# A minibinder against host specificity protein

The binder covers a surface of host specificity protein formed by helices and their adjoining loops, where aliphatic and aromatic side chains lie among polar groups.

Target sequence: MTENNEKVFTPTPNLSREQLIEKLQRGENLTDEEVNILKYYNDAEERKQLDRIIPGVNDVFSKHYNLKEYGLEFDIKIKAPNIIENGKIQARREAYLEGMGMAVSNFIFQSYQMLATIRVCGVEVPEVLADDEKIYNLYVLGVIAKDYGEWLNSFRY

Starting binder, 69 residues: MKLSFEEAKKIAFQIAKEEAKENGDEDEFYHIFFTVIEYFLINGMITHKDFIKLAKEALKEYEEALAAR

Predicted structure:
């Protein structure tokens, strides 16, 4: 009878991949368990992207928004990030937050994640979101982040 | 409605002071303060630059308060 090779911890993580990376960037030590969780996330993410995302075919999120509440109507296109682009996104998000990543709510964290993603992976960016200095309302980023995240997740399952 | 940096700071401080429980500690005060300035940012009442400056000042004060314990 062959041994079950699922001896490796299947994580039930308290922290996201980005939160674990952010913890490292603040100079905090990760536990051995947190290190293994981060490795698991990185391996799983790379495998899913290779299996389901086909560059140049299905790798662009595209949506028309009509946010009457804010008087905004626009189109946006954002490609799926590769492993290098994910690193650039994380670095830019950290630059926006200036070390505040653990202190801010998840909504704020995800909004700045989305802004960084648009700057690194934006294929078609509306004028209202083209300039960091002209973005006064984070809610629009939050709305896009939800939709983009759901689109990315559709490739994993 | 836009708020200046000083208006946002004063209002958030006042709300945090009023809403903190009588026997609340620094954790509760600064949690409320952060919640309020996040509300301002999310709703476009302050800029990104002003939010980051407020947040950094508050975190520094919080960390100093913890170190003094």

At the outset, the binder's second helix lies against target residues including Ala103, Ser105, Ile108 and Leu138, while its third covers the target's Tyr96 to Met100 stretch. All structures and outcomes described here are computed predictions, not experimental measurements. Each variant carries mutations in the binder and is compared with the template, the best design up to that point.

## 1. Leu41Phe and Ala55Leu

Within the binder, Leu41Phe and Ala55Leu together decrease predicted affinity for the target. In the template, Leu41 rests against target Tyr112 and Leu138, and Ala55 against target Met100. The variant cannot be placed reliably on the target, so its contacts are unknown, and neither mutation can be singled out. Both are dropped.

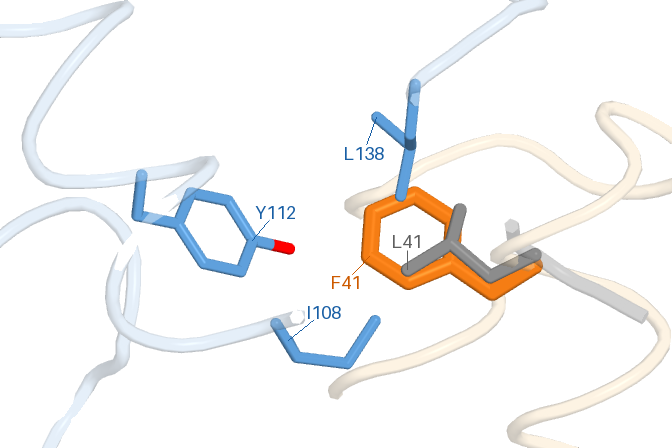
Leu41Phe beside target Ile108, Tyr112 and Leu138, with the old side chain gray, the new one orange and target residues blue. Here and below, any dashes link polar atoms that lie close in one sampled model; a bond that most other predictions lack is treated as absent in the text.

## 2. Phe34Arg and Ala55Leu

Phe34Arg with Ala55Leu is predicted to improve binding. Phe34 lies against target Met100 and Ala103, whereas Arg34 contacts target Ala103 and Val104 and hydrogen-bonds to the Ala103 backbone. Arginine suits such a site because it combines an aliphatic stem with a tip that donates hydrogen bonds. Leu55 keeps the Met100 contact, while binder Lys49 loses its salt bridge to target Glu133. Both mutations enter the template.

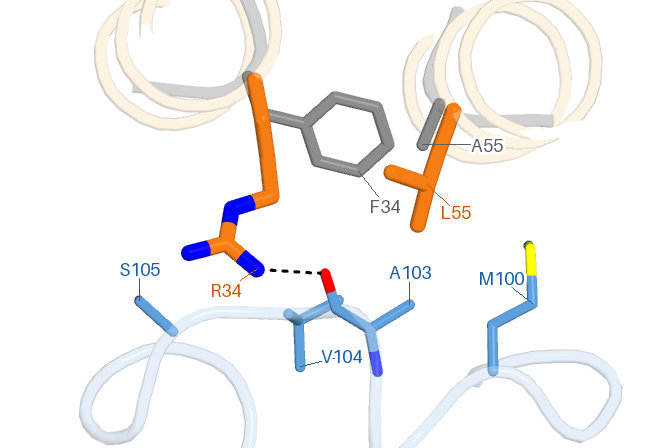
Phe34Arg and Ala55Leu with target Met100, Ala103, Val104 and Ser105.

## 3. Leu41Tyr

In the Leu41Tyr variant, predicted recognition of the target is poorer than in the template. Leucine packs against target Tyr112 and Leu138, but tyrosine yields no dependable bound structure. Both aromatic replacements share this result, suggesting that the site accommodates a branched aliphatic group better than a ring. Leu41 stays.

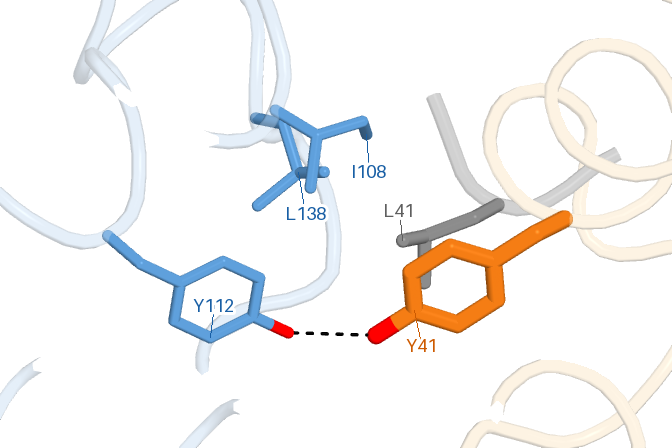
Leu41Tyr with target Ile108, Tyr112 and Leu138.

## 4. Arg34Phe

The modelled interface after Arg34Phe is plausibly less stable. The reversion removes the side chain that bonds to the backbone of target Ala103, and the binder's placement becomes uncertain. Because Leu55 is still present, this comparison isolates a contribution from Arg34, which is retained.

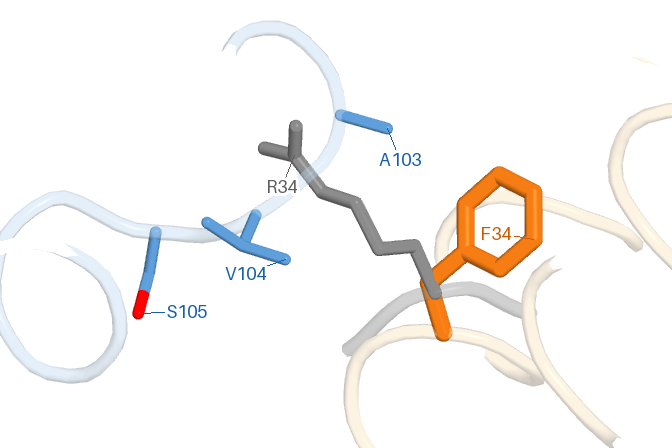
Arg34Phe with target Ala103, Val104 and Ser105.

## 5. Ile42Ser

The Ile42Ser change increases the binder's predicted affinity. Isoleucine leans on target Phe107 and Ile108; serine instead meets target Tyr139 and forms a main-chain hydrogen bond with target Leu138. Binder Asn43 gains a hydrogen bond to Tyr139, and binder Gly44 pairs its backbone with that of target Tyr136, although binder Lys56 stops packing against target Glu98. The smaller residue may let this whole segment settle against the target. Ser42 is carried forward.

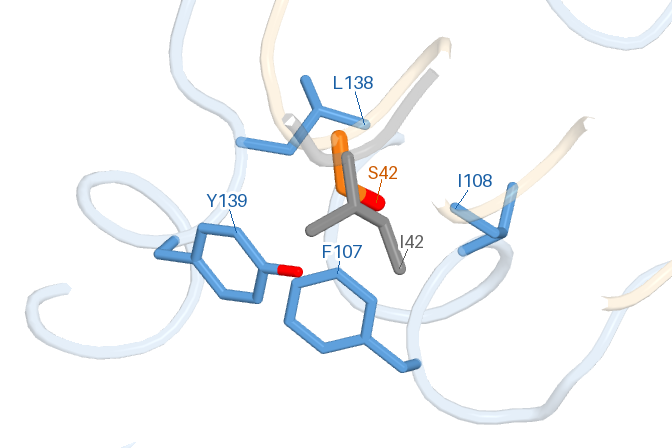
Ile42Ser with target Phe107, Ile108, Leu138 and Tyr139.

## 6. Gln14Glu and Ile52Met

Gln14Glu with Ile52Met is expected to improve binding. Binder position 14 makes no lasting contact in either form. Met52 keeps isoleucine's contacts with target Leu97 and Glu98 and also reaches target Met100. Its longer, flexible chain is a plausible source of the gain, though the mutations are not tested separately. Both join the template.

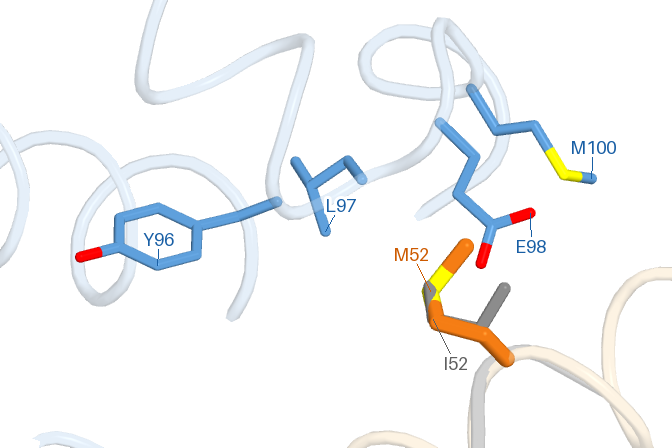
Ile52Met with target Tyr96, Leu97, Glu98 and Met100.

## 7. Ser42Ile and His48Gln

With Ser42Ile and His48Gln, computed recognition is far poorer than in the template. Gln48 reproduces histidine's hydrogen bonds to target Tyr112 and the target Tyr96 backbone. Ile42 regains target Phe107 and Ile108 and keeps the main-chain bond to Leu138. However, binder Asn43 loses its bond to target Tyr139, and binder Arg34 and Leu41 lose contact with target Val104 and Tyr112, respectively. Added local packing may thus come at a cost elsewhere. Neither mutation is kept.

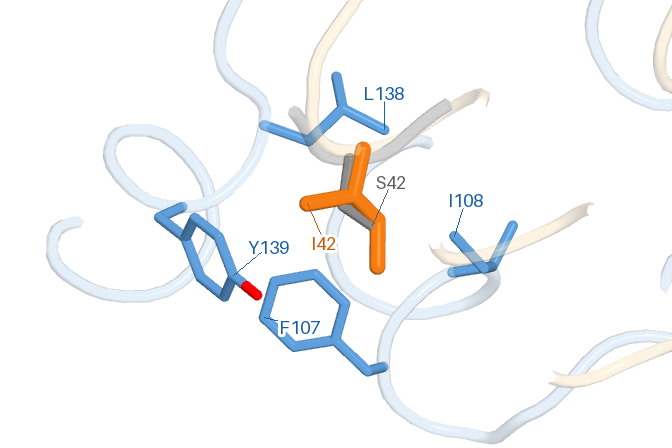
Ser42Ile with target Phe107, Ile108, Leu138 and Tyr139.

## 8. Tyr30Trp and Glu38Ile

After Tyr30Trp and Glu38Ile, the interface is predicted to be much less stable. Binder Tyr30 only grazes target Ala103, but Glu38 hydrogen-bonds to both the backbone and the side chain of target Ser105. Isoleucine can form neither bond, which offers a likely explanation. No trustworthy complex emerges, however, and the tryptophan may also contribute. The template stands.

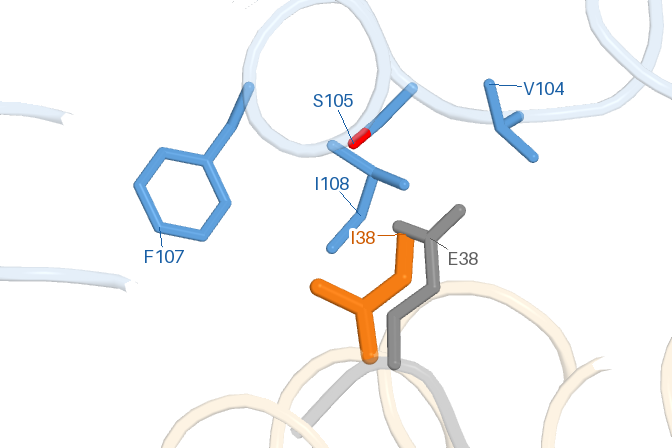
Glu38Ile with target Val104, Ser105, Phe107 and Ile108.

## 9. Arg34Gln and Asn43Ala

Together, Arg34Gln and Asn43Ala greatly decrease predicted affinity. Gln34 preserves the bond to the backbone of target Ala103 but lacks arginine's contact with target Val104. Ala43 cannot make the side-chain bond to target Tyr139 and merely brushes that residue and Tyr136. Either loss could matter, and both mutations are discarded.

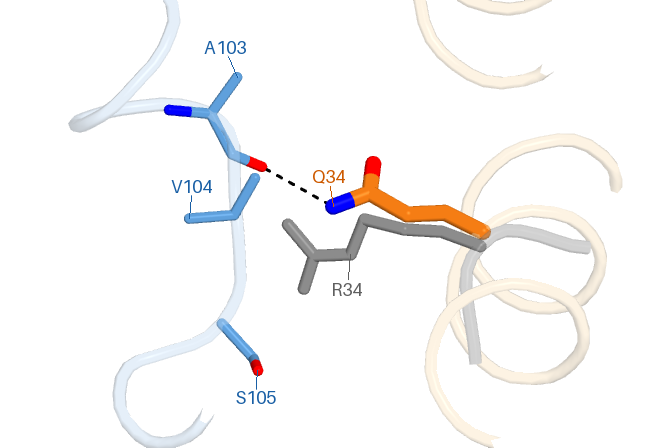
Arg34Gln with target Ala103, Val104 and Ser105.

## 10. Arg34Lys and Glu38Pro

Arg34Lys with Glu38Pro is expected to impair binding severely. The pair replaces the residues that bond to target Ala103 and Ser105, and leaves the bound arrangement unresolved. Proline lacks the carboxylate and may distort the binder's second helix, while lysine has a less versatile donor group than arginine. Their effects cannot be separated, and neither is adopted.

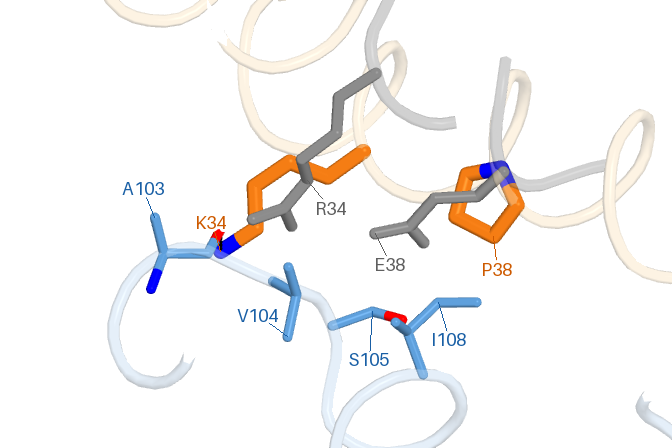
Arg34Lys and Glu38Pro with target Ala103, Val104, Ser105 and Ile108.

## 11. Val36Thr

In the Val36Thr variant, predicted recognition is improved over the template. Neither valine nor threonine at this position in the binder's second helix touches the target consistently, so the contacts do not explain the gain. Thr36 is carried forward.

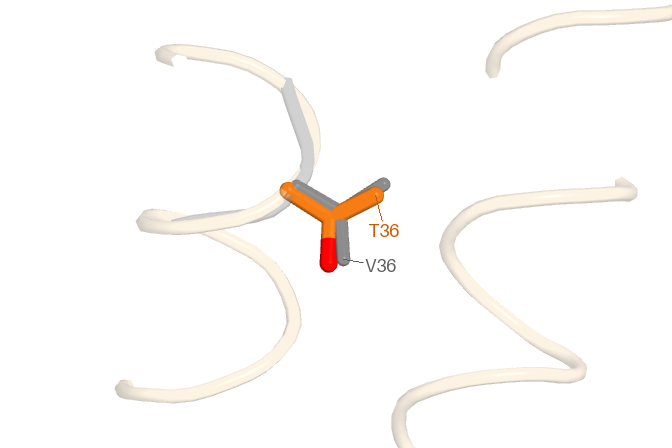
Val36Thr, with no target residue near enough to be drawn.

## 12. Ser42Ile and Lys53Glu

The modelled interface after Ser42Ile and Lys53Glu is far less stable. Binder position 53 has no persistent partner on the target before or after, though an effect of the charge reversal cannot be excluded. Ile42 keeps the backbone bond to target Leu138 but exchanges target Tyr139 for Phe107 and Ile108, and binder Asn43 again loses its hydrogen bond. The template is unchanged.

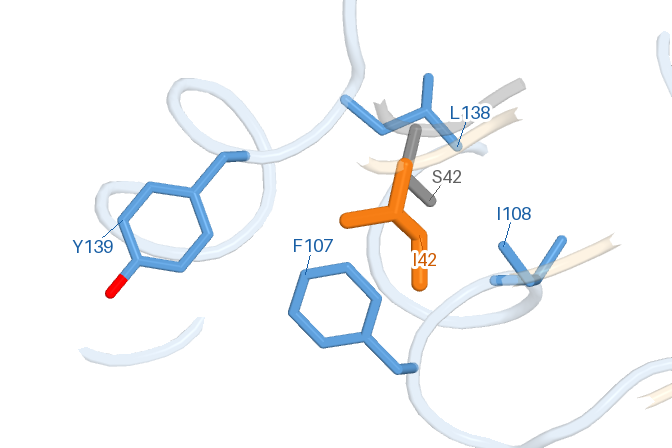
Ser42Ile beside target Phe107, Ile108, Leu138 and Tyr139.

## 13. Ser42Lys and Ala65Glu

Within the binder, Ser42Lys and Ala65Glu sharply decrease computed affinity. Position 65 makes no sustained contact in either form. Lys42 touches only target Phe107, giving up serine's interactions with target Leu138 and Tyr139, and the bond from binder Asn43 disappears too. Every larger residue tried at position 42 coincides with the absence of that bond, which suggests a size limit. Both mutations are dropped.

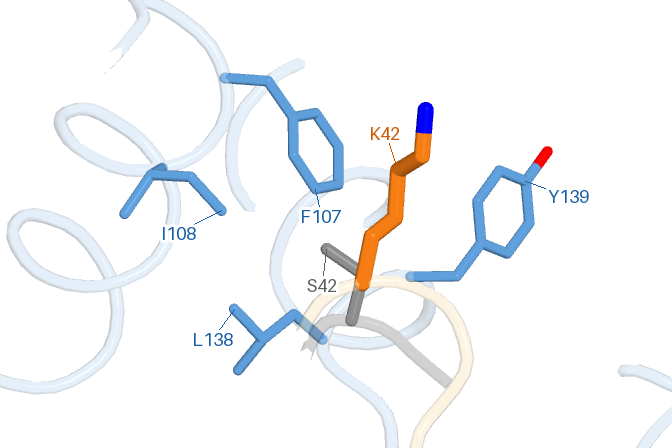
Ser42Lys with target Phe107, Ile108, Leu138 and Tyr139.

## 14. Asn43Phe

Asn43Phe is predicted to impair binding. Both side chains lie against target Tyr139, but only the asparagine amide hydrogen-bonds to it. This single mutation supports the inference that the polar interaction matters and that contact between rings does not replace it. Asn43 stays.

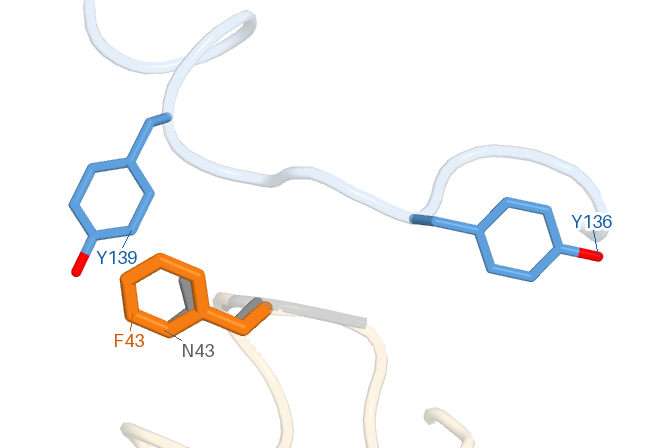
Asn43Phe with target Tyr136 and Tyr139.

## 15. Lys2Arg and Lys56Arg

With Lys2Arg and Lys56Arg, predicted recognition is about equal to that of the template. Arg2 adds a hydrogen bond to the existing contact with target Tyr136. Arg56, like lysine, forms a salt bridge with target Glu98 and rests on target Met100. The extra bond brings no evident benefit, perhaps because water competes for it, and the template keeps both lysines.

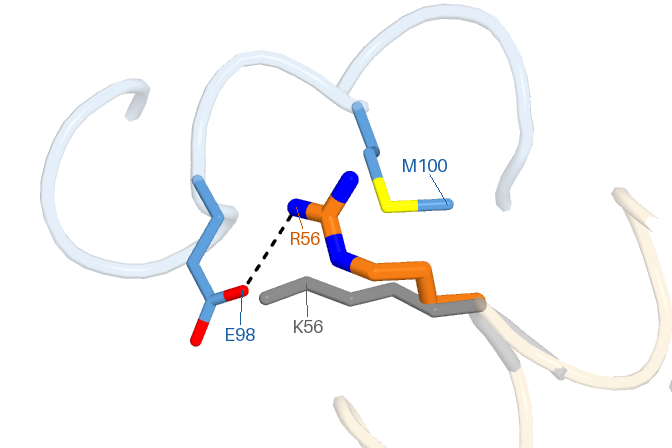
Lys56Arg with target Glu98 and Met100.

## 16. Arg34Ile

The computed interface after Arg34Ile is plausibly less stable. Isoleucine only skims target Ala103 and cannot reproduce arginine's bond to its backbone. Binder Leu59 gains a contact with Ala103, while binder Met52 loses target Met100. As with phenylalanine, a nonpolar group appears to be a poor substitute for a donor here. Arg34 is retained.

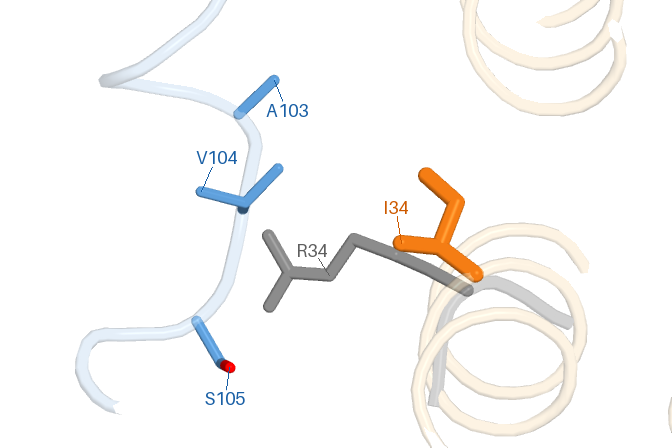
Arg34Ile with target Ala103, Val104 and Ser105.

## The resulting design

The best design carries Gln14Glu, Phe34Arg, Val36Thr, Ile42Ser, Ile52Met and Ala55Leu. It is predicted to bind far better than the starting design, and its interface is modelled with confidence.

Final sequence: MKLSFEEAKKIAFEIAKEEAKENGDEDEFYHIFRTTIEYFLSNGMITHKDFMKLLKEALKEYEEALAAR

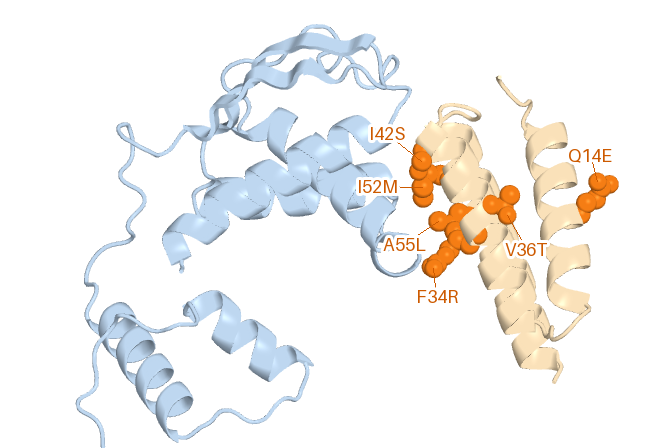
The final complex, with the target pale blue, the binder pale orange and side chains that differ from the start as orange spheres.

## What the target asks of a binder

Along the binder's second helix, the predictions favor well-placed hydrogen bonds: arginine at 34 for the backbone of target Ala103, glutamate at 38 for target Ser105, and asparagine at 43 for target Tyr139. They favor leucine at 41 and a small serine at 42, with the binder's main chain bonding to target Leu138 and Tyr136.

Along the third helix, the favored design sets His48 against target Tyr96 and Tyr112, Phe51 against target Val104, and the nonpolar Met52 and Leu55 around target Met100. A basic residue at 56 pairs with target Glu98. These preferences are less certain, since none is tested alone.

The predictions disfavor aromatic rings at binder position 41, larger side chains at 42, and nonpolar replacements at 34 or 43. Replacing Glu38 also fares badly, though it is tested only alongside other mutations. Overall, they favor preserving the hydrogen bonds on this surface over trading them for hydrophobic bulk.